User: The target is L-2,4-diaminobutyric acid acetyltransferase from Streptomyces, and the design is a 66-residue minibinder.

Target: MTPLTTGLATTTPLTTPPTIEDGAELWRIARGSGELDLNSPYSYLLWCRDFADTTTVARDDSGRPIGFVTGYLRPDQPDTLFVWQIAVEGSHRGSGVAGTLLDALSAQVAAEHRISRVEATVTPGNLASDRLFRSFARRHGAEVTQEVLFPASAFPTAGHESEVLYRIGPLGSPRR

Starting binder: MSIFDPDYADFAGVDDEGNPRRVSSLTDAQLAILLKPLTGRPVRSRFYVRLKEAAEREAARRARAA

Predicted structure:
Amino acid sequence: MTPLTTGLATTTPLTTPPTIEDGAELWRIARGSGELDLNSPYSYLLWCRDFADTTTVARDDSGRPIGFVTGYLRPDQPDTLFVWQIAVEGSHRGSGVAGTLLDALSAQVAAEHRISRVEATVTPGNLASDRLFRSFARRHGAEVTQEVLFPASAFPTAGHESEVLYRIGPLGSPRR
Amino acid sequence: MSIFDPDYADFAGVDDEGNPRRVSSLTDAQLAILLKPLTGRPVRSRFYVRLKEAAEREAARRARAA
């Protein structure tokens, strides 16, 4: 008999900075997602070292990674946090972990940088990401706009969907 | 206070509702898990400096209270 895990109250996982050692686990979580363009293991290791300030890891009660979010401040629009990848291991999907990661990363970045906008690209078939980013916008009183950023024809990979830019803002307090 | 307010600091992520999770609200086990990635490395960003300092202060406070 399956435990009643779907009926349990959600328990918000702890979110922490990454270690370099997390890179292998982040790769494994991304590989298991099925929805992400999987990067090399090397890229996750390098990301955990060099972009730790814009990366956040969700951990279970033993400290093991169960999800992550990576992003960066856009060089030509540094008030914009671009969310590159967000992934949750299969056993924890549907429990709010992705939303927690997105909020935690946004707050982490906002503590050091003035940000007024979050951006991400979403493929049309990725309904979970659509709901995630719309829920994020709603929770923070922000608008969502969309435009095709990368049409399918831009990708060398057959069958890759267009990437639609979700632009979420304005965020944060007015300038004081 | 919004999580996007630049004066917001010293939190260990967010709760289920997206509200700040203060270091003081962590269990002993969670605090240990938080401190592990912060230990033994130069802390480069002001966010991580503040977080590490807050976590170390809380650990010390709990040790004195024990």
């Amino acid at each position: 008999m399956t435990p009643l895990t779907t009926g349990l109250a959600t328990t918000t996982p702890l979110t922490t900075p990454p270690t370099i050692e997390d890179g292998a686990e982040l790769w494994r979580i991304a590989r298991g997602s099925g929805e992400l363009d999987l990067n090399s293991p090397y890229s996750y290791l390098l990301w955990c070292r060099d972009f730790a300030d814009t990366t956040t890891v969700a951990r279970d009660d033993s400290g093991r990674p169960i999800g992550f979010v990576t992003g960066y401040l856009r060089p030509d629009q540094p008030d914009t946090l671009f969310v590159w990848q967000i992934a949750v291991e299969g056993s924890h999907r549907g429990s709010g972990v992705a939303g927690t990661l997105l909020d935690a990363l946004s707050a982490q970045v906002a503590a050091e940088h003035r940000i007024s906008r979050v951006e991400a690209t979403v493929t049309p078939g990725n309904l979970a990401s659509d709901r995630l980013f719309r829920s994020f916008a709603r929770r923070h009183g922000a608008e969502v706009t969309q435009e095709v950023l990368f049409p399918a024809s831009a990708f060398p990979t057959a069958g890759h969907e267009s990437e639609v830019l979700y632009r979420i803002g304005p965020l944060g307090s007015p300038r004081r | 206070m919004s999580i996007f307010d630049p004066d917001y600091a010293d939190f260990a992520g967010v709760d289920d509702e997206g509200n700040p999770r203060r270091v003081s609200s962590l269990t002993d086990a969670q605090l240990a898990i938080l401190l592990k990635p912060l230990t033994g490395r130069p802390v480069r960003s002001r966010f991580y400096v503040r977080l590490k300092e807050a976590a170390e202060r809380e650990a010390a406070r709990r040790a004195r209270a024990a």

How does the binder sit?

Advisor: Binder I3 lies against target D103, A107 and H140, while binder F4 nestles among target S106, I115, F136, H140, L171 and G172. The binder's first helix follows the target loop around L14 to P17, and its second meets target D53, Q108 and A111. All structures and binding effects here are computed, not measured.

User: What does R46F do?

Advisor: Binder R46 only grazes target E112. The substitution is predicted to be harmless, with no clear gain, so the start remains the incumbent, the best design so far. The phenylalanine rests on E112 and hydrogen-bonds to it through the backbone, while binder V14 loses target T100.

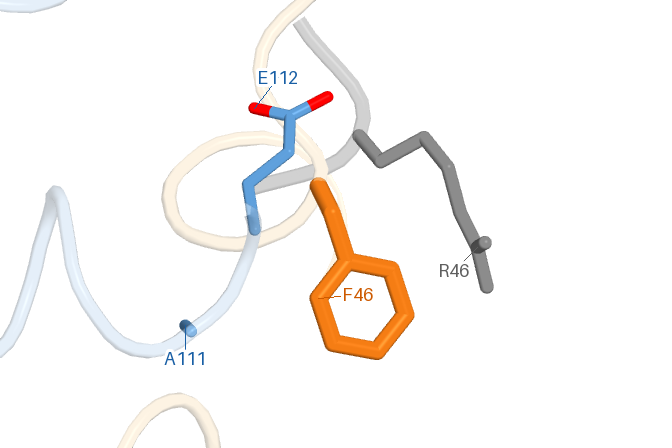
R46F beside target A111 and E112, with the old side chain gray, the new one orange and target residues blue. These views use one predicted model apiece and draw its polar contacts as dashes; some don't hold up in repeat predictions, and the text doesn't count them.

User: And D5N+Y48K?

Advisor: Binder D5 brushes target S173. Binder Y48 lies against target P17, D53 and Q108, hydrogen-bonding to Q108 and the backbone of A52 and T55. The pair ranks level with the incumbent and is dropped. N5 has no stable contact and K48 keeps only P17, suggesting that the tyrosine's hydrogen bonds are dispensable.

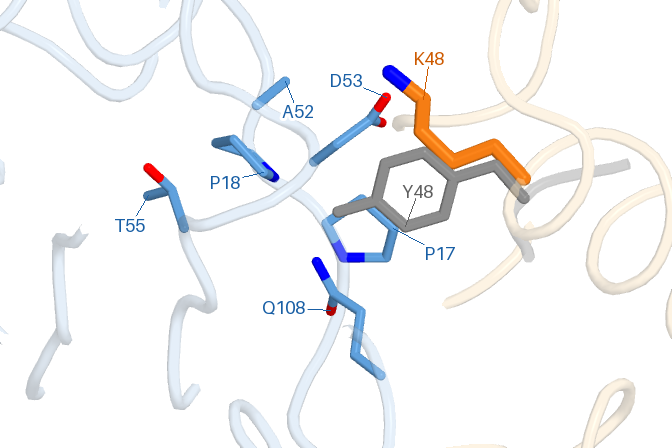
Y48K near target P17, A52, D53 and Q108.

User: What about M1T?

Advisor: Binder M1 makes no lasting contact with the target. Predicted affinity is about unchanged, and the incumbent stays. Threonine finds no partner either, which probably explains the tie.

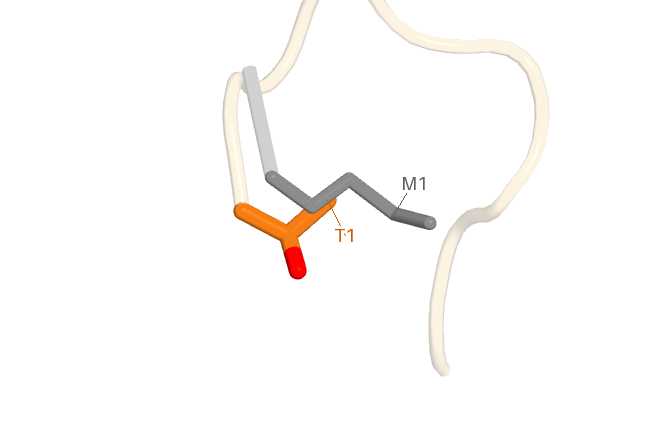
M1T, with no target residue near enough to draw.

User: How does D5S+R41Q fare?

Advisor: Binder D5 and R41 lightly touch target S173 and I20, respectively. This step is expected neither to help nor to hurt, and is not kept. S5 skims target A110, and Q41 hydrogen-bonds to the backbone of target P18, apparently for little net return.

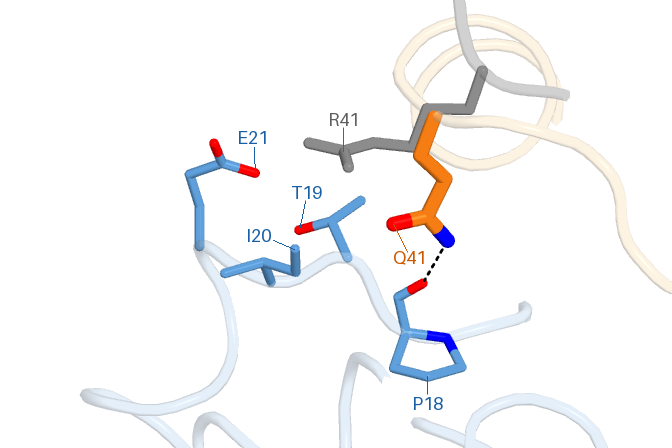
R41Q beside target P18, T19, I20 and E21.

User: What happens with F4L+S45R?

Advisor: Binder F4 occupies the pocket around target I115 and F136, and binder S45 hydrogen-bonds to target D53. The pair underperforms in silico and is discarded. R45 lies against D53 and bonds to the backbone of target R49, but L4 has no settled contact. Losing the aromatic ring from a largely nonpolar pocket is a plausible cause, though neither substitution is tested alone.

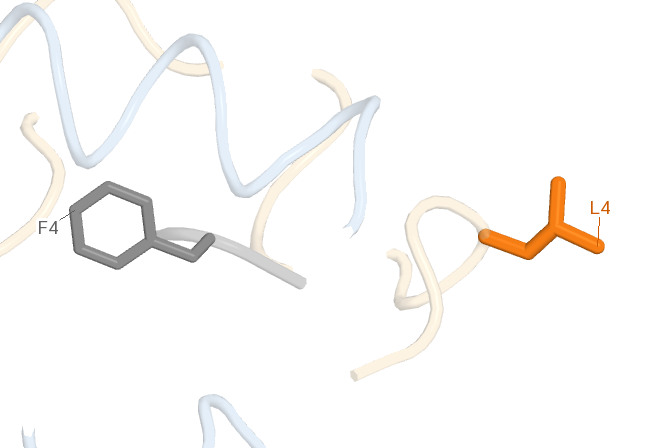
F4L, with the old binder overlaid on the new pose and no target residue close enough to draw.

User: And F11M?

Advisor: Binder F11 rests on target A107. The variant ranks about the same, so F11 stays. Methionine covers the same alanine, suggesting that this small nonpolar contact does not need a ring.

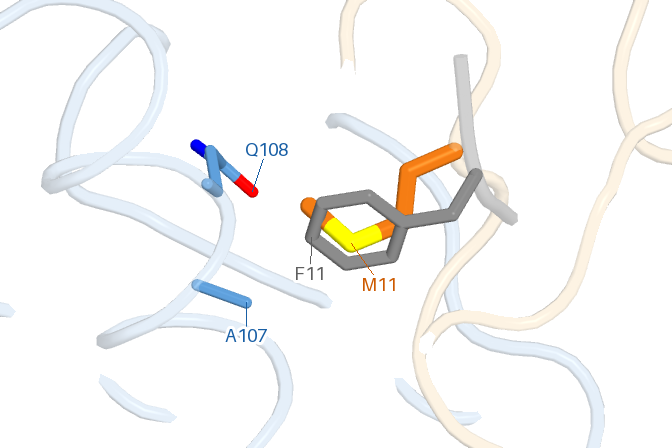
F11M beside target A107 and Q108.

User: What does Y48F change?

Advisor: Binder Y48 combines ring packing with hydrogen bonds to target A52, T55 and Q108. Removing its hydroxyl is predicted to be harmless, but does not displace the incumbent. F48 sits against target P17, A52, D53 and Q108 without those bonds, again implying that they add little.

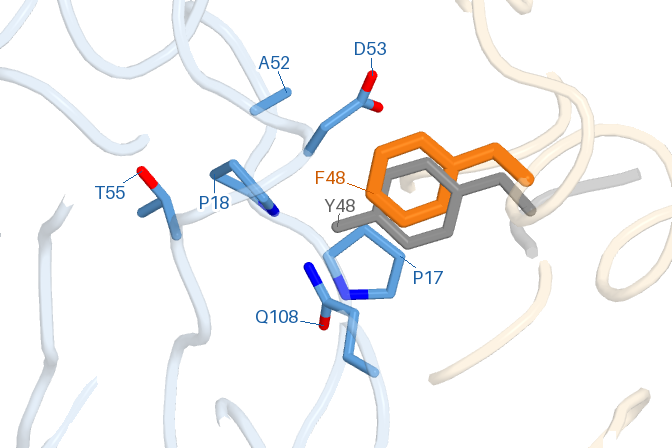
Y48F among target P17, A52, D53, T55 and Q108.

User: How about L34D?

Advisor: Binder L34, in the first helix, leans on target T16. The substitution is expected to reduce affinity sharply and is rejected. No reliable pose emerges, so its contacts are unknown. Burying a charge where leucine sat could disrupt the interface or the binder's own fold.

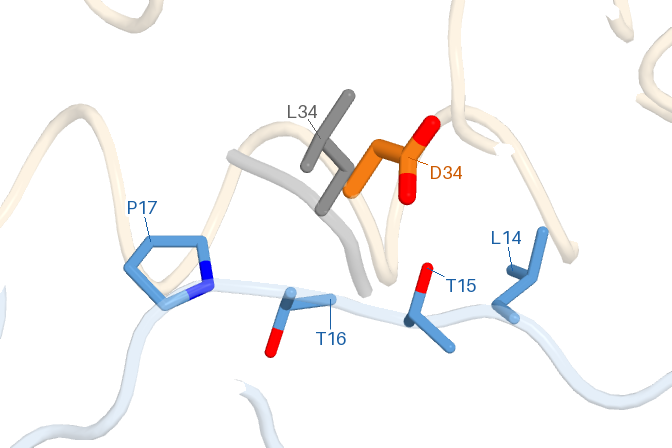
L34D with target L14, T15, T16 and P17.

User: And Y48R?

Advisor: Binder Y48, in the second helix, lies against target P17, D53 and Q108. Arginine outperforms it in silico, giving a new incumbent. R48 keeps P17 and forms a salt bridge with D53, which the earlier lysine does not, so that pairing may matter more than positive charge alone. Elsewhere, binder D5 gains target G172 and S173, and binder P6 gains target A110.

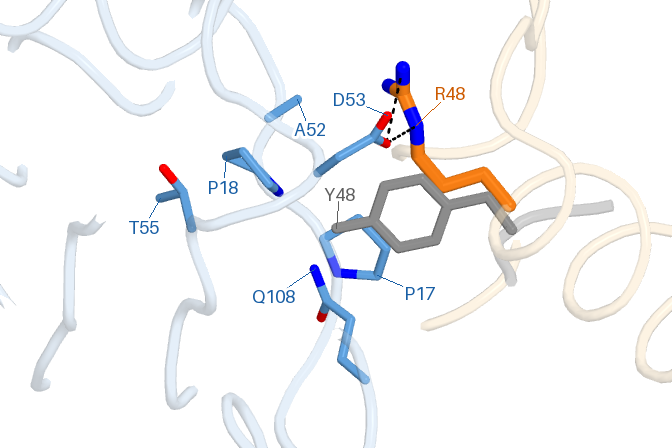
Y48R near target P17, A52, D53 and Q108.

User: What does G13A+V14A do?

Advisor: In the binder's first strand, G13 grazes target T15 and A104, while V14 contacts target T100 and D103. The pair ranks far worse and is dropped. A13 brushes only T15, A14 keeps only D103, and binder F4 loses target F136. The strand may need valine's bulk, glycine's backbone freedom, or both.

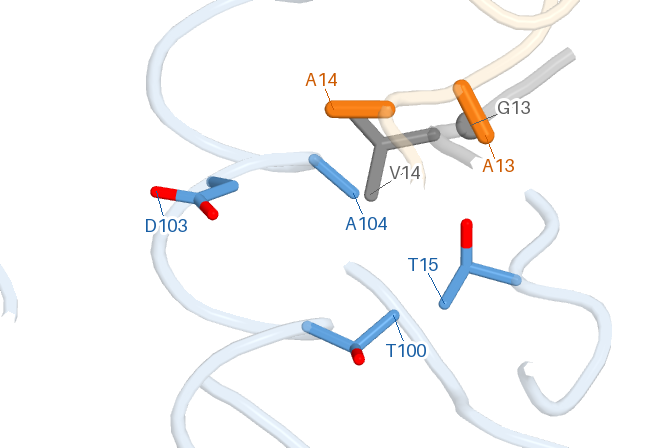
G13A+V14A beside target T15, T100, D103 and A104.

User: What about F4M+R48M?

Advisor: Binder F4 fills its pocket, and binder R48 pairs with target D53. This step is expected to hurt, so the incumbent holds. M48 lies on target P17 and A52 without the salt bridge, while M4 finds no stable partner. Either loss could matter, though the vacated pocket echoes the step containing F4L.

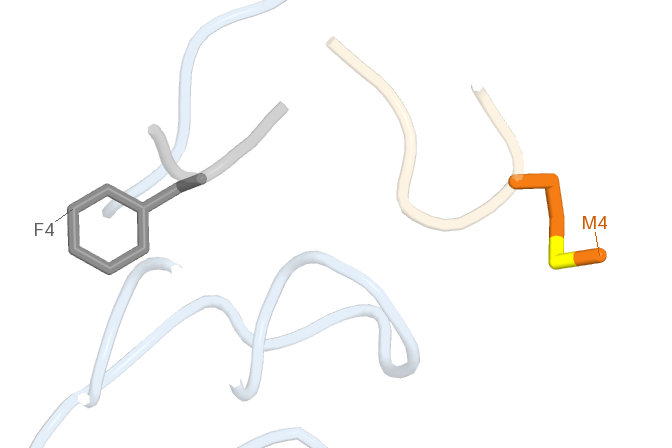
F4M, with the old binder overlaid on the new pose and no target residue within drawing range.

User: And P37A+R48M?

Advisor: Binder P37 only skims the target stretch from T16 to T19, and binder R48 contacts target P17 and D53. The pair is expected to enhance affinity, and both substitutions carry forward. A37 still touches lightly, M48 fits against target P17, A52 and D53, and binder R41 gains hydrogen bonds to the backbone of target P18, C48 and R49. Removing proline may relax the first helix while methionine's packing stands in for the salt bridge, but their shares cannot be separated.

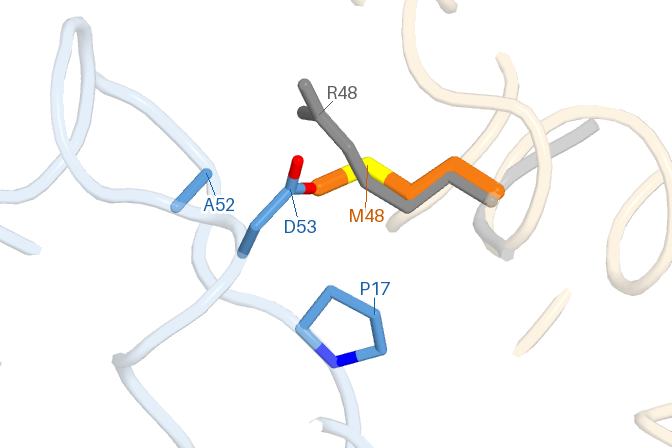
R48M beside target P17, A52 and D53.

User: How does F11E+D16G fare?

Advisor: Binder F11 now covers target A107 and A111, and binder D16 hydrogen-bonds to target T12. The combination is predicted to be harmful and is set aside. E11 hardly reaches A107, and G16 holds T12 only through its backbone. A carboxylate probably suits the alanine patch poorly, and losing aspartate's side chain may add to the cost.

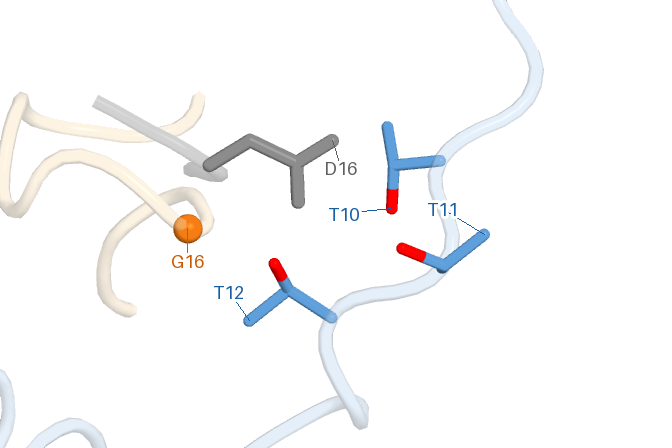
D16G beside target T10, T11 and T12.

User: What happens with R44Y+F47I?

Advisor: Binder R44, in a loop, has no regular partner, while binder F47, in the second helix, meets target Q108, A111 and E112. The pair ranks better and becomes the incumbent. Y44 also lacks a lasting contact, and I47 lies against target D53, Q108 and E112. Binder R46 and R50 gain target E112 and A111, respectively. The smaller isoleucine may let the helix settle more snugly, though an indirect contribution from Y44 is possible.

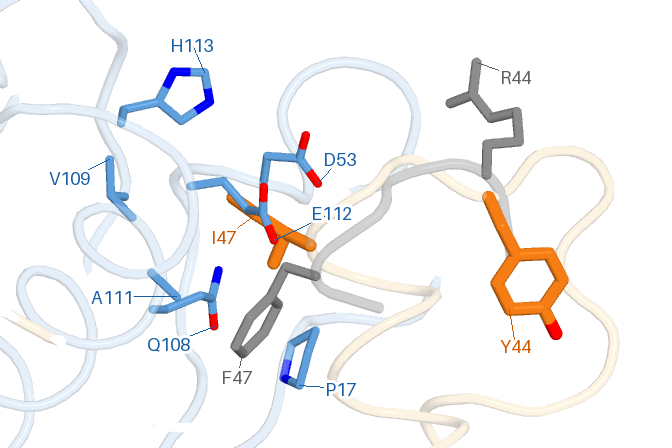
R44Y+F47I with target D53, Q108, A111 and E112.

User: And M48Q?

Advisor: Binder M48 sits against target P17, A52 and D53. Glutamine is expected to reduce affinity, so methionine stays. Q48 hydrogen-bonds to D53 but gives up the packing, and binder L38 also loses P17. Every other residue tried at position 48 touches that proline, suggesting that a neutral hydrogen bond is a poor trade for covering it.

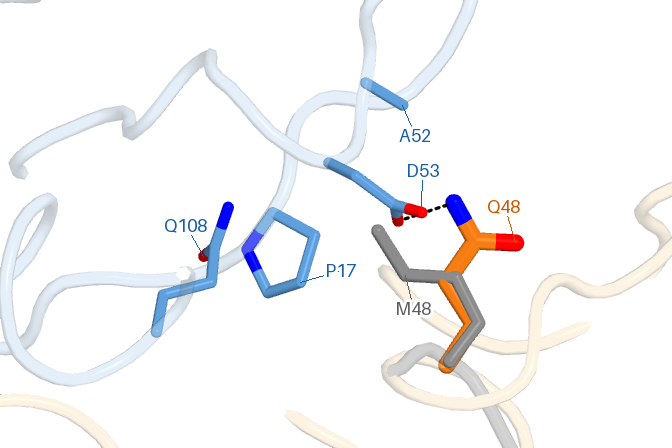
M48Q near target P17, A52, D53 and Q108.

User: What does P6Y+I33V do?

Advisor: Binder P6 rests on target A110, and binder I33 on target L14 and G63. The pair underperforms badly in silico and is rejected. V33 keeps both partners, but Y6 merely brushes target A110 and A111, and binder V14 loses target A104. Proline may shape the loop carrying binder F4, although valine's smaller size could also contribute.

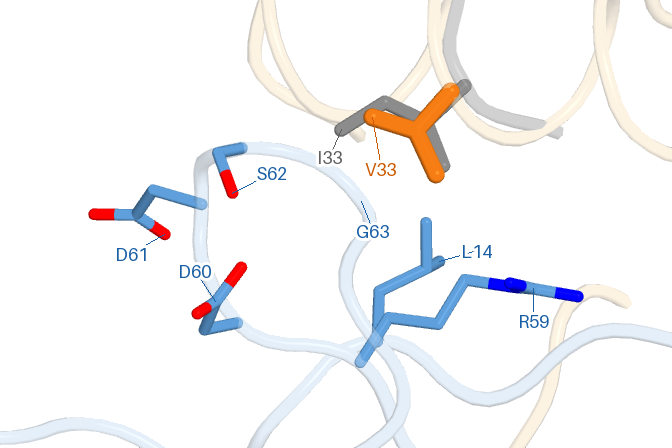
I33V beside target L14 and the stretch from R59 to G63.

User: How about D16N?

Advisor: Binder D16 hydrogen-bonds to target T10 and T12 and lies against T10. Asparagine ranks worse and is not adopted. N16 no longer packs against T10 but still bonds to both threonines, and binder R50 even gains a salt bridge with target E112. The contacts do not readily explain this result.

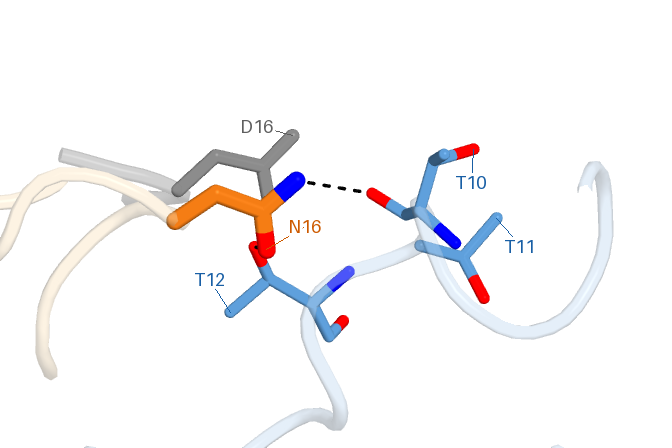
D16N beside target T10, T11 and T12.

User: Which design comes out best overall?

Advisor: The incumbent carrying P37A+R44Y+F47I+Y48M ranks far better than the start, and its interface is predicted with confidence.

Final binder: MSIFDPDYADFAGVDDEGNPRRVSSLTDAQLAILLKALTGRPVYSRIMVRLKEAAEREAARRARAA

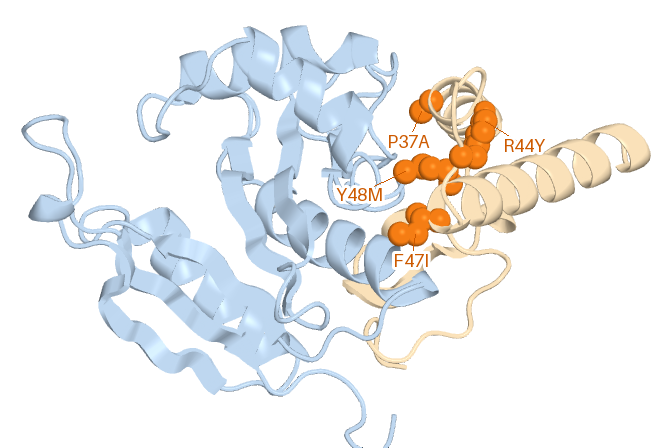
The final complex, with the target pale blue, the binder pale orange and side chains that differ from the start as orange spheres.

User: What does this target want from a binder?

Advisor: The predictions favor phenylalanine at binder position 4, in the pocket lined by target I115, F136 and L171, and leucine at 34, against target T16. At binder position 48 they favor a side chain that covers target P17 and also engages D53, as methionine and arginine do. Aspartate is preferred to asparagine at 16, beside target T10 and T12.

On the evidence of paired substitutions, they also favor binder A37 and I47 with Y44, along with keeping P6, G13, V14, I33 and a nonpolar residue at 11. Binder positions 1, 5, 41 and 46 tolerate the changes tried. The predictions argue against aspartate at 34, glutamine at 48 and probably a nonaromatic residue at 4, and they suggest caution in trading nonpolar packing for an extra hydrogen bond.